Designing a nanobody against NapD from Bacillaceae

Target, the NapD protein (possibly one domain of it): MVISSFIAEFTQKERERVRTELEEFSGVEIHKVIDNTKFILTLEKRTLDESYKTADRMSKISGLTHLCLVYTNFEDEVAGHSQAET

Starting nanobody, numbered sequentially rather than by an antibody scheme: QVQLVESGGGLVQAGDSLRLSCAASGRTSSLKQMAWFRQAPGKEREFVAAIILSDGTTYYADSVRGRFTISKDNAKNTVNLRMNSLKSEDTAIYYCAAASFVAERYPSAAGVYGYWGQGTQVTVSS

All structures and binding effects described here were computed, and none was tested by experiment.

1. F101->W + A109->V + G111->S was predicted to be very harmful. In the nanobody's CDR3 loop, F101 had rested against target A55, D56 and L67, A109 had met target V78, and G111 had grazed target Y52. The mutant could not be placed reliably. All three residues grew, so crowding was plausible, but no single change could be blamed.

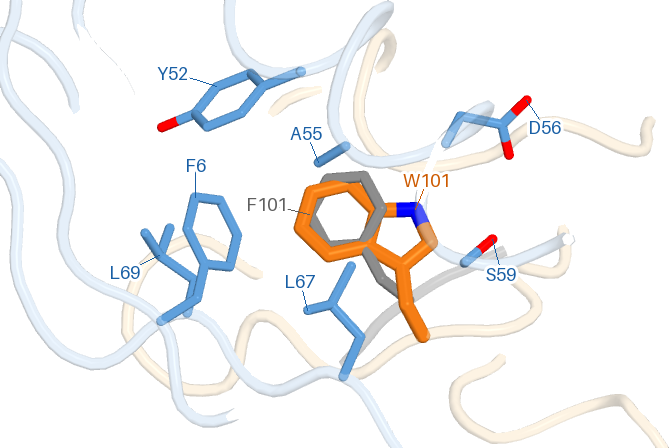
F101->W is shown with the old side chain in gray, the new one in orange, and target residues, including A55, D56 and L67, in blue. Only one of the repeated predictions is pictured each time, with dashes for its possible hydrogen bonds; the discussion ignores those that don't recur across predictions.

2. A109->P was computed to be strongly unfavorable. Alanine had lain against target V78, whereas proline left no dependable binding arrangement. Proline restricts the backbone and lacks an amide hydrogen, so it may have distorted CDR3.

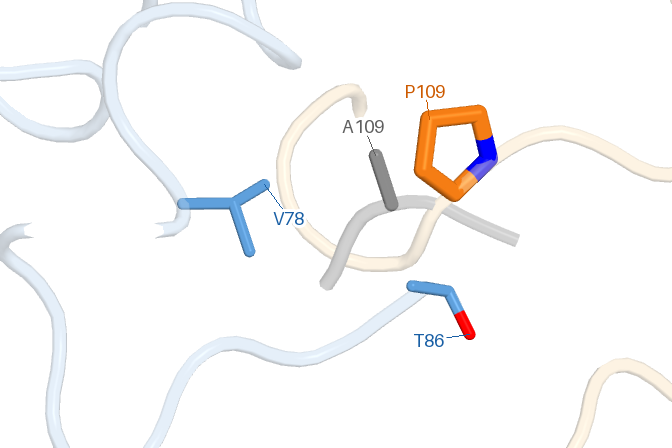
A109->P is shown with target V78 and T86.

3. F101->V made the nanobody less likely to bind, by the model, and left its position uncertain. The phenylalanine ring had bridged target helix residues A55 and D56 and target strand residue L67. Valine was probably too short to span that space.

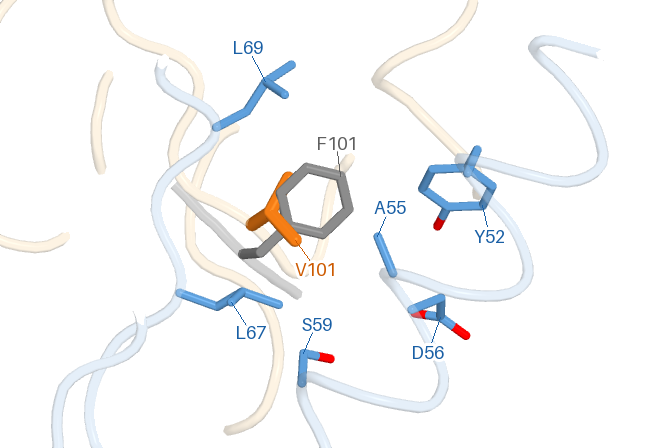
F101->V is shown among target A55, D56, L67 and L69.

4. R105->G + S108->Q was predicted to be harmless but offered no gain, and was not kept. In CDR3, position 105 lost a salt bridge to target E75 and a hydrogen bond to the backbone of target V70. Position 108 exchanged hydrogen bonds to the backbone of target A79 and G80 for a light touch on G80. These polar contacts therefore seemed dispensable.

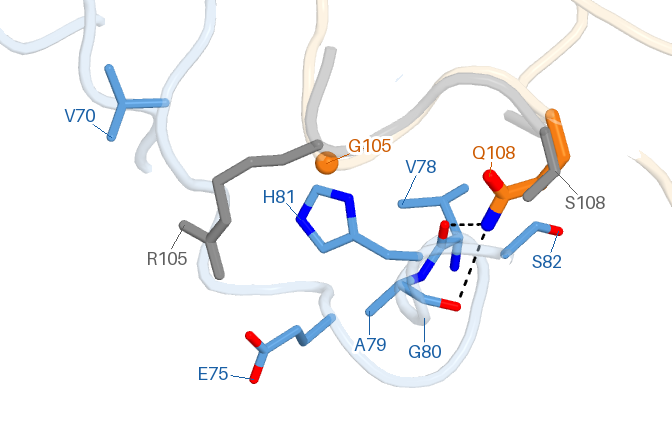
S108->Q and R105->G appear with target V70, E75, A79 and G80.

5. Y59->F + A103->G + S108->G was computed to be highly unfavorable, yielding no trustworthy complex. Y59 in CDR2 had contacted target A84, A103 had sat against target L69, and S108 had bonded to the target backbone. The glycines may have loosened CDR3 while removing side-chain contacts, although the changes were not separated.

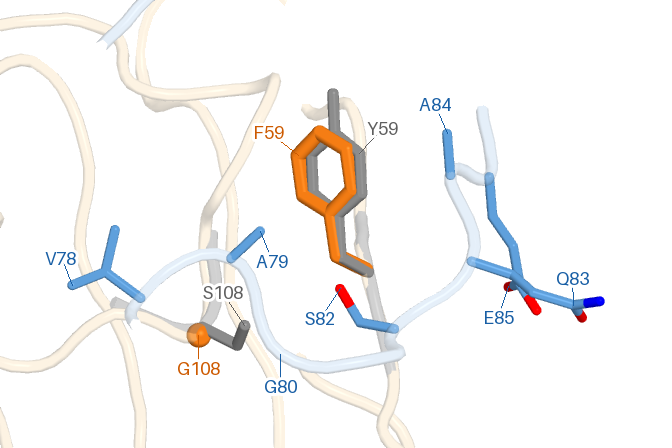
S108->G and Y59->F are overlaid on the parent's pose near target A79, G80 and A84.

6. S108->P made binding far less likely, by the model, and no clear arrangement emerged. Serine's hydrogen bonds to target A79 and G80 had been lost without penalty in mutant 4, so backbone strain from proline was the likelier explanation.

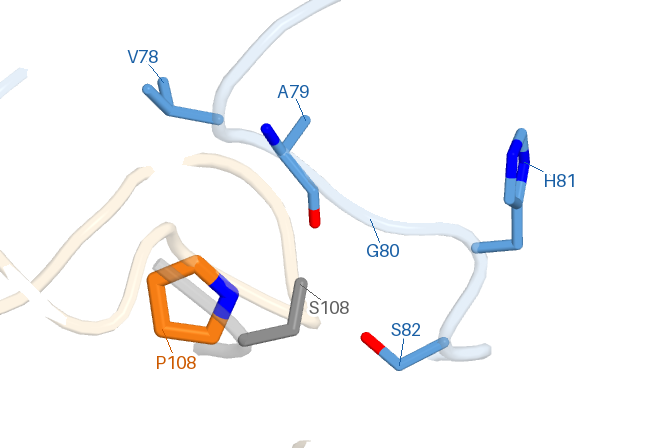
S108->P is overlaid on the parent's pose beside target V78, A79 and G80.

7. F101->K was predicted to be severely harmful. It replaced the ring lying against target A55, D56 and L67 with a flexible, charged chain, and the mutant had no reliable placement. Although target D56 offered an opposite charge, burying lysine in this largely nonpolar patch probably cost too much.

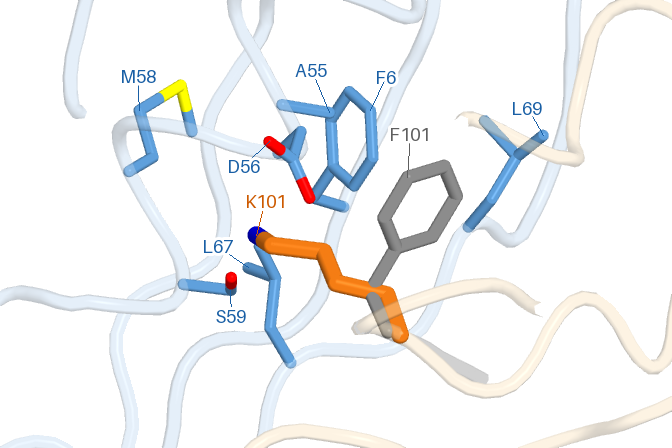
F101->K is overlaid on the parent's pose among target A55, D56 and L67.

8. A103->P was computed to be very unfavorable, with no convincing complex. Alanine had contacted target L69, and its nanobody neighbor V102 had paired backbone to backbone with target L67 and L69. Proline may have bent this stretch away from the target strand.

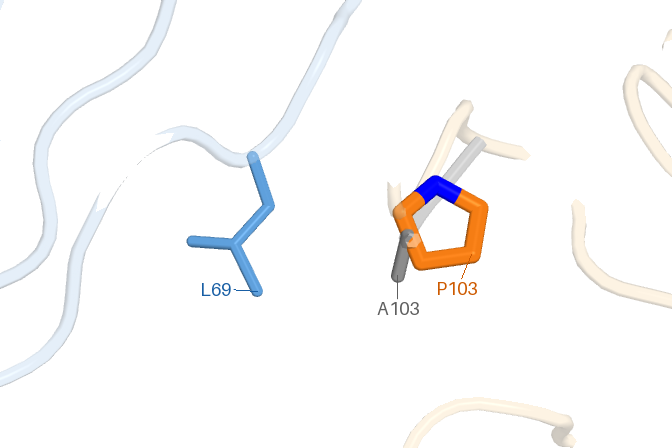
A103->P is shown beside target L69.

9. G111->S was predicted to be neutral and was not retained. Glycine had only brushed target Y52, while serine settled against target L48 and Y52. The nanobody shifted: its Y115 gained a hydrogen bond to target D56, its F101 traded target D56 for F6, and its S108 lost the bond to target G80. Tolerance of this change alone pointed to the other changes, or the combination, as the problem in mutant 1.

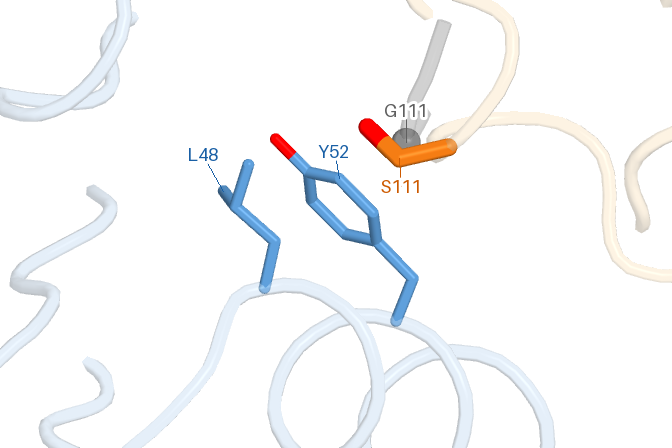
G111->S is shown with target L48 and Y52.

10. T58->S + S100->A + V102->P was much less likely to bind, by the model, and could not be positioned with confidence. T58 in CDR2 had bonded through its backbone to target E85, and S100 had hydrogen-bonded to target D56 and S59. Alanine removed the hydroxyl at 100, while proline removed the amide hydrogen at 102 available for pairing with the target strand. Either loss could have contributed.

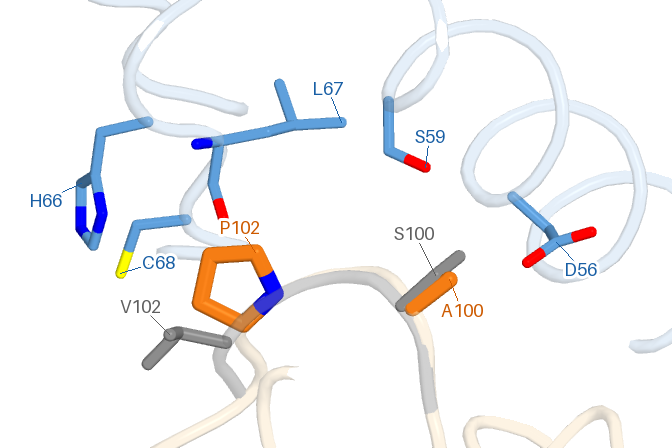
V102->P and S100->A are overlaid on the parent's pose near target D56, S59 and L67.

11. S54->I + V102->I was computed to be favorable, and the mutant became the parent sequence. In CDR2, S54 had lacked a steady contact, whereas I54 just reached target H66. I102 preserved valine's backbone bonds to target L67 and L69 and its contact with target C68, while nanobody S108 lost its bond to target G80. Extra nonpolar surface along the strand may have helped, but neither change could be credited alone.

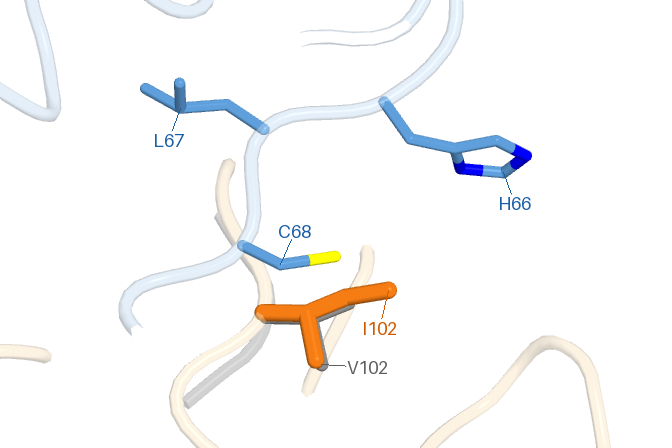
V102->I is shown along target H66, L67 and C68.

12. Y59->F + S100->R was predicted to be harmful. Position 59 lost its contacts with target Q83 and A84. Arginine replaced serine's hydrogen bonds to target D56 and S59 with a salt bridge to D56, but also pressed against the positively charged target K60. Repulsion, the lost CDR2 contacts or both may have outweighed the salt bridge.

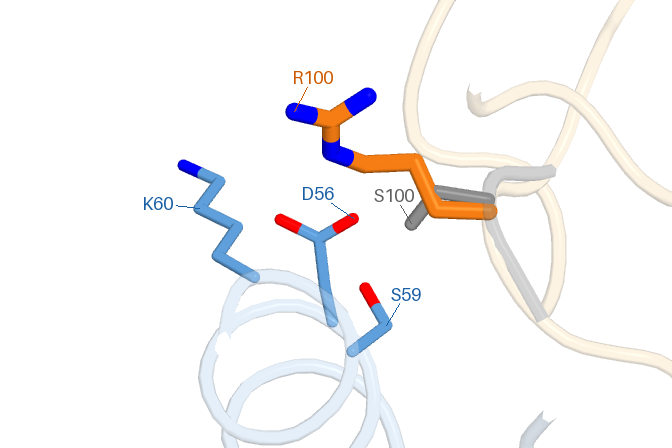
S100->R is shown with target D56, S59 and K60.

13. G114->S was predicted to be helpful and entered the parent sequence. Glycine at this CDR3 position had made no lasting contact, while serine hydrogen-bonded to target D56. A hydroxyl suits a carboxylate partner, and this bond plausibly explained the gain, even though nanobody S100 lost its bond to target S59.

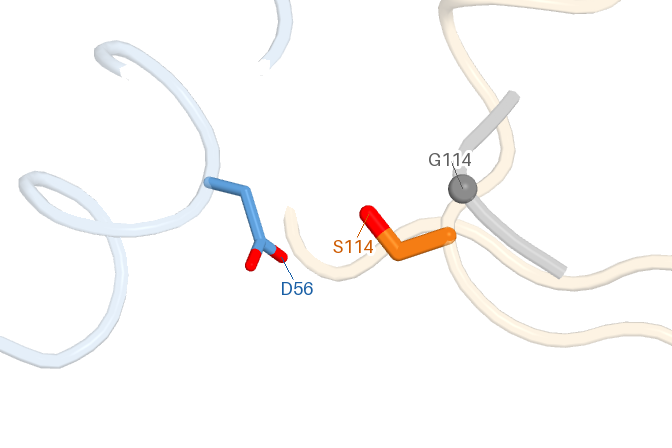
G114->S is shown beside target D56.

14. F101->L + Y106->D + A109->F was computed to be strongly unfavorable, leaving no credible placement. F101 had nestled among target Y52, A55, D56, L67 and L69. Y106 had covered target L69, Y71, T72 and E75 and bonded to the T72 backbone, while A109 had skimmed target Y52. Losing both rings, adding negative charge near target E75 and crowding position 109 were all possible causes.

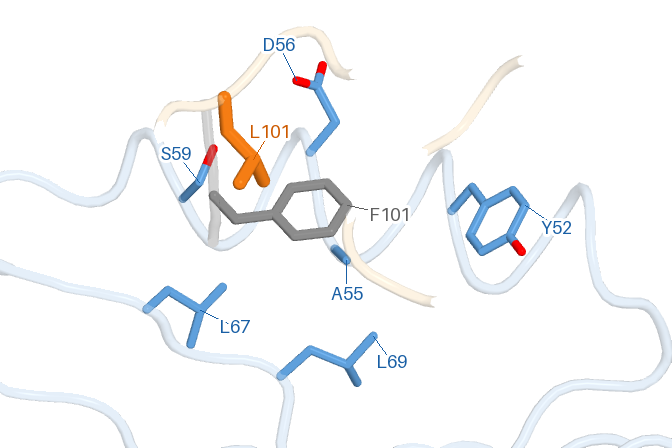
F101->L is shown among target Y52, A55, L67 and L69.

15. I102->K made binding less likely, by the model. Lysine kept the backbone bonds to target L67 and L69 and still lay against target C68, but K32 in CDR1 lost its hydrogen bond to the backbone of target T65. The side chain thus seemed to matter too, perhaps because branched, nonpolar residues suit strand pairing better.

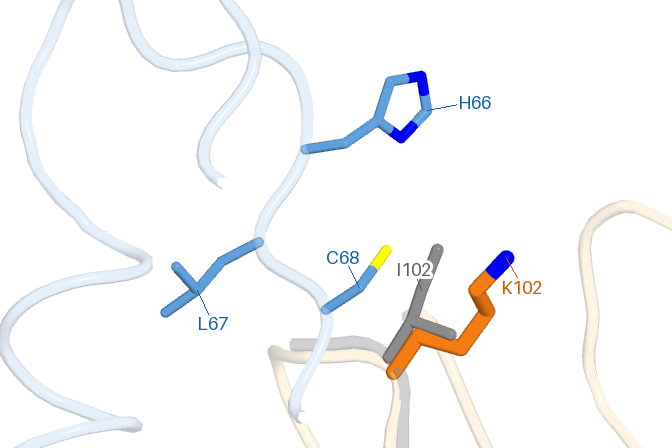
I102->K is shown along target H66, L67 and C68.

16. S30->H + S100->T + R105->N was computed to be favorable, and all three changes joined the parent sequence. As the nanobody shifted, T100 formed hydrogen bonds to target D56 and S59, and N105 formed one to the backbone of target V70, where their predecessors had by then made only glancing contacts. H30 in CDR1 newly grazed target K60. The restored bonds were a plausible source of the gain, though no change was isolated.

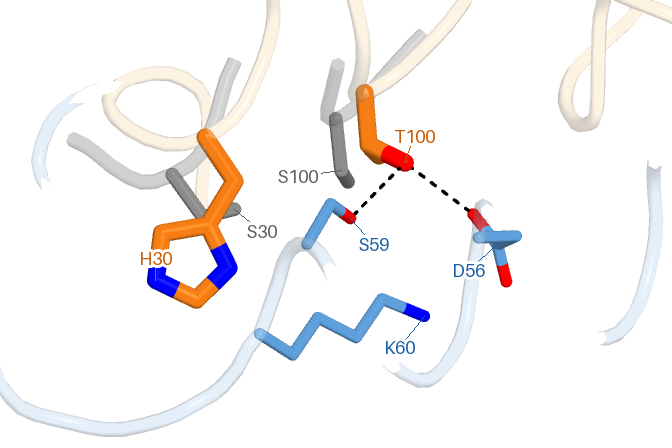
S100->T and S30->H appear with target D56, S59 and K60.

17. I54->S + A109->H + S114->A was about as likely to bind as the parent sequence, by the model, and was not adopted. The nanobody moved, and H109 lay against and hydrogen-bonded to target Y52, which alanine had scarcely reached. Meanwhile, position 54 lost its contact with target H66 and position 114 its bond to target D56. The gain and losses may have cancelled.

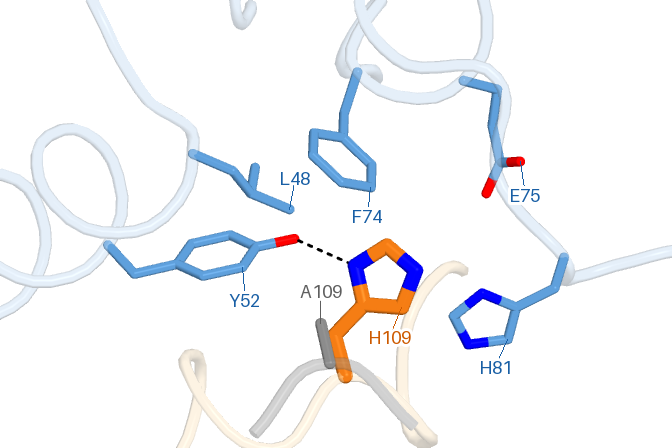
A109->H is shown with target residues including L48, Y52 and F74.

The best design was mutant 16, which carried S30->H + S54->I + S100->T + V102->I + R105->N + G114->S. It had a confidently modeled interface and was predicted to be far more likely to bind than the starting nanobody.

Final sequence: QVQLVESGGGLVQAGDSLRLSCAASGRTSHLKQMAWFRQAPGKEREFVAAIILIDGTTYYADSVRGRFTISKDNAKNTVNLRMNSLKSEDTAIYYCAAATFIAENYPSAAGVYSYWGQGTQVTVSS

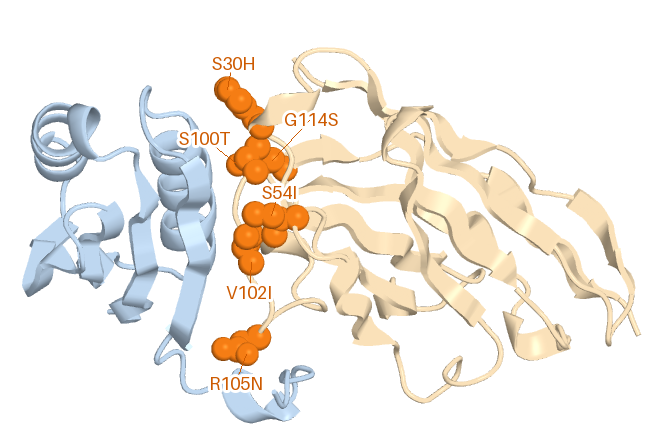
The final complex is shown with the target in pale blue, the nanobody in pale orange, and side chains that differ from the start as orange spheres.

Against NapD, the predictions favored a CDR3 that paired with the target strand at L67 and L69 while covering the adjacent helix. This called for a branched, nonpolar residue at binder position 102, phenylalanine at 101 between helix and strand, and alanine at 103. Binder Y106 covered target L69, Y71 and T72, and binder V112 met target Y52, although neither was changed alone.

Around this core, the predictions favored compact hydrogen-bonding side chains: binder T100 and S114 toward target D56, and binder N105 toward the backbone of target V70. Only S114 had its benefit isolated. Binder K32, I54 and Y115 completed the rim at target T65, H66 and K60, respectively. The predictions argued against proline at binder positions 103, 108 and 109, valine or lysine at 101, and lysine at 102. Combined changes also cast doubt on proline at 102 and on arginine at 100, beside target K60.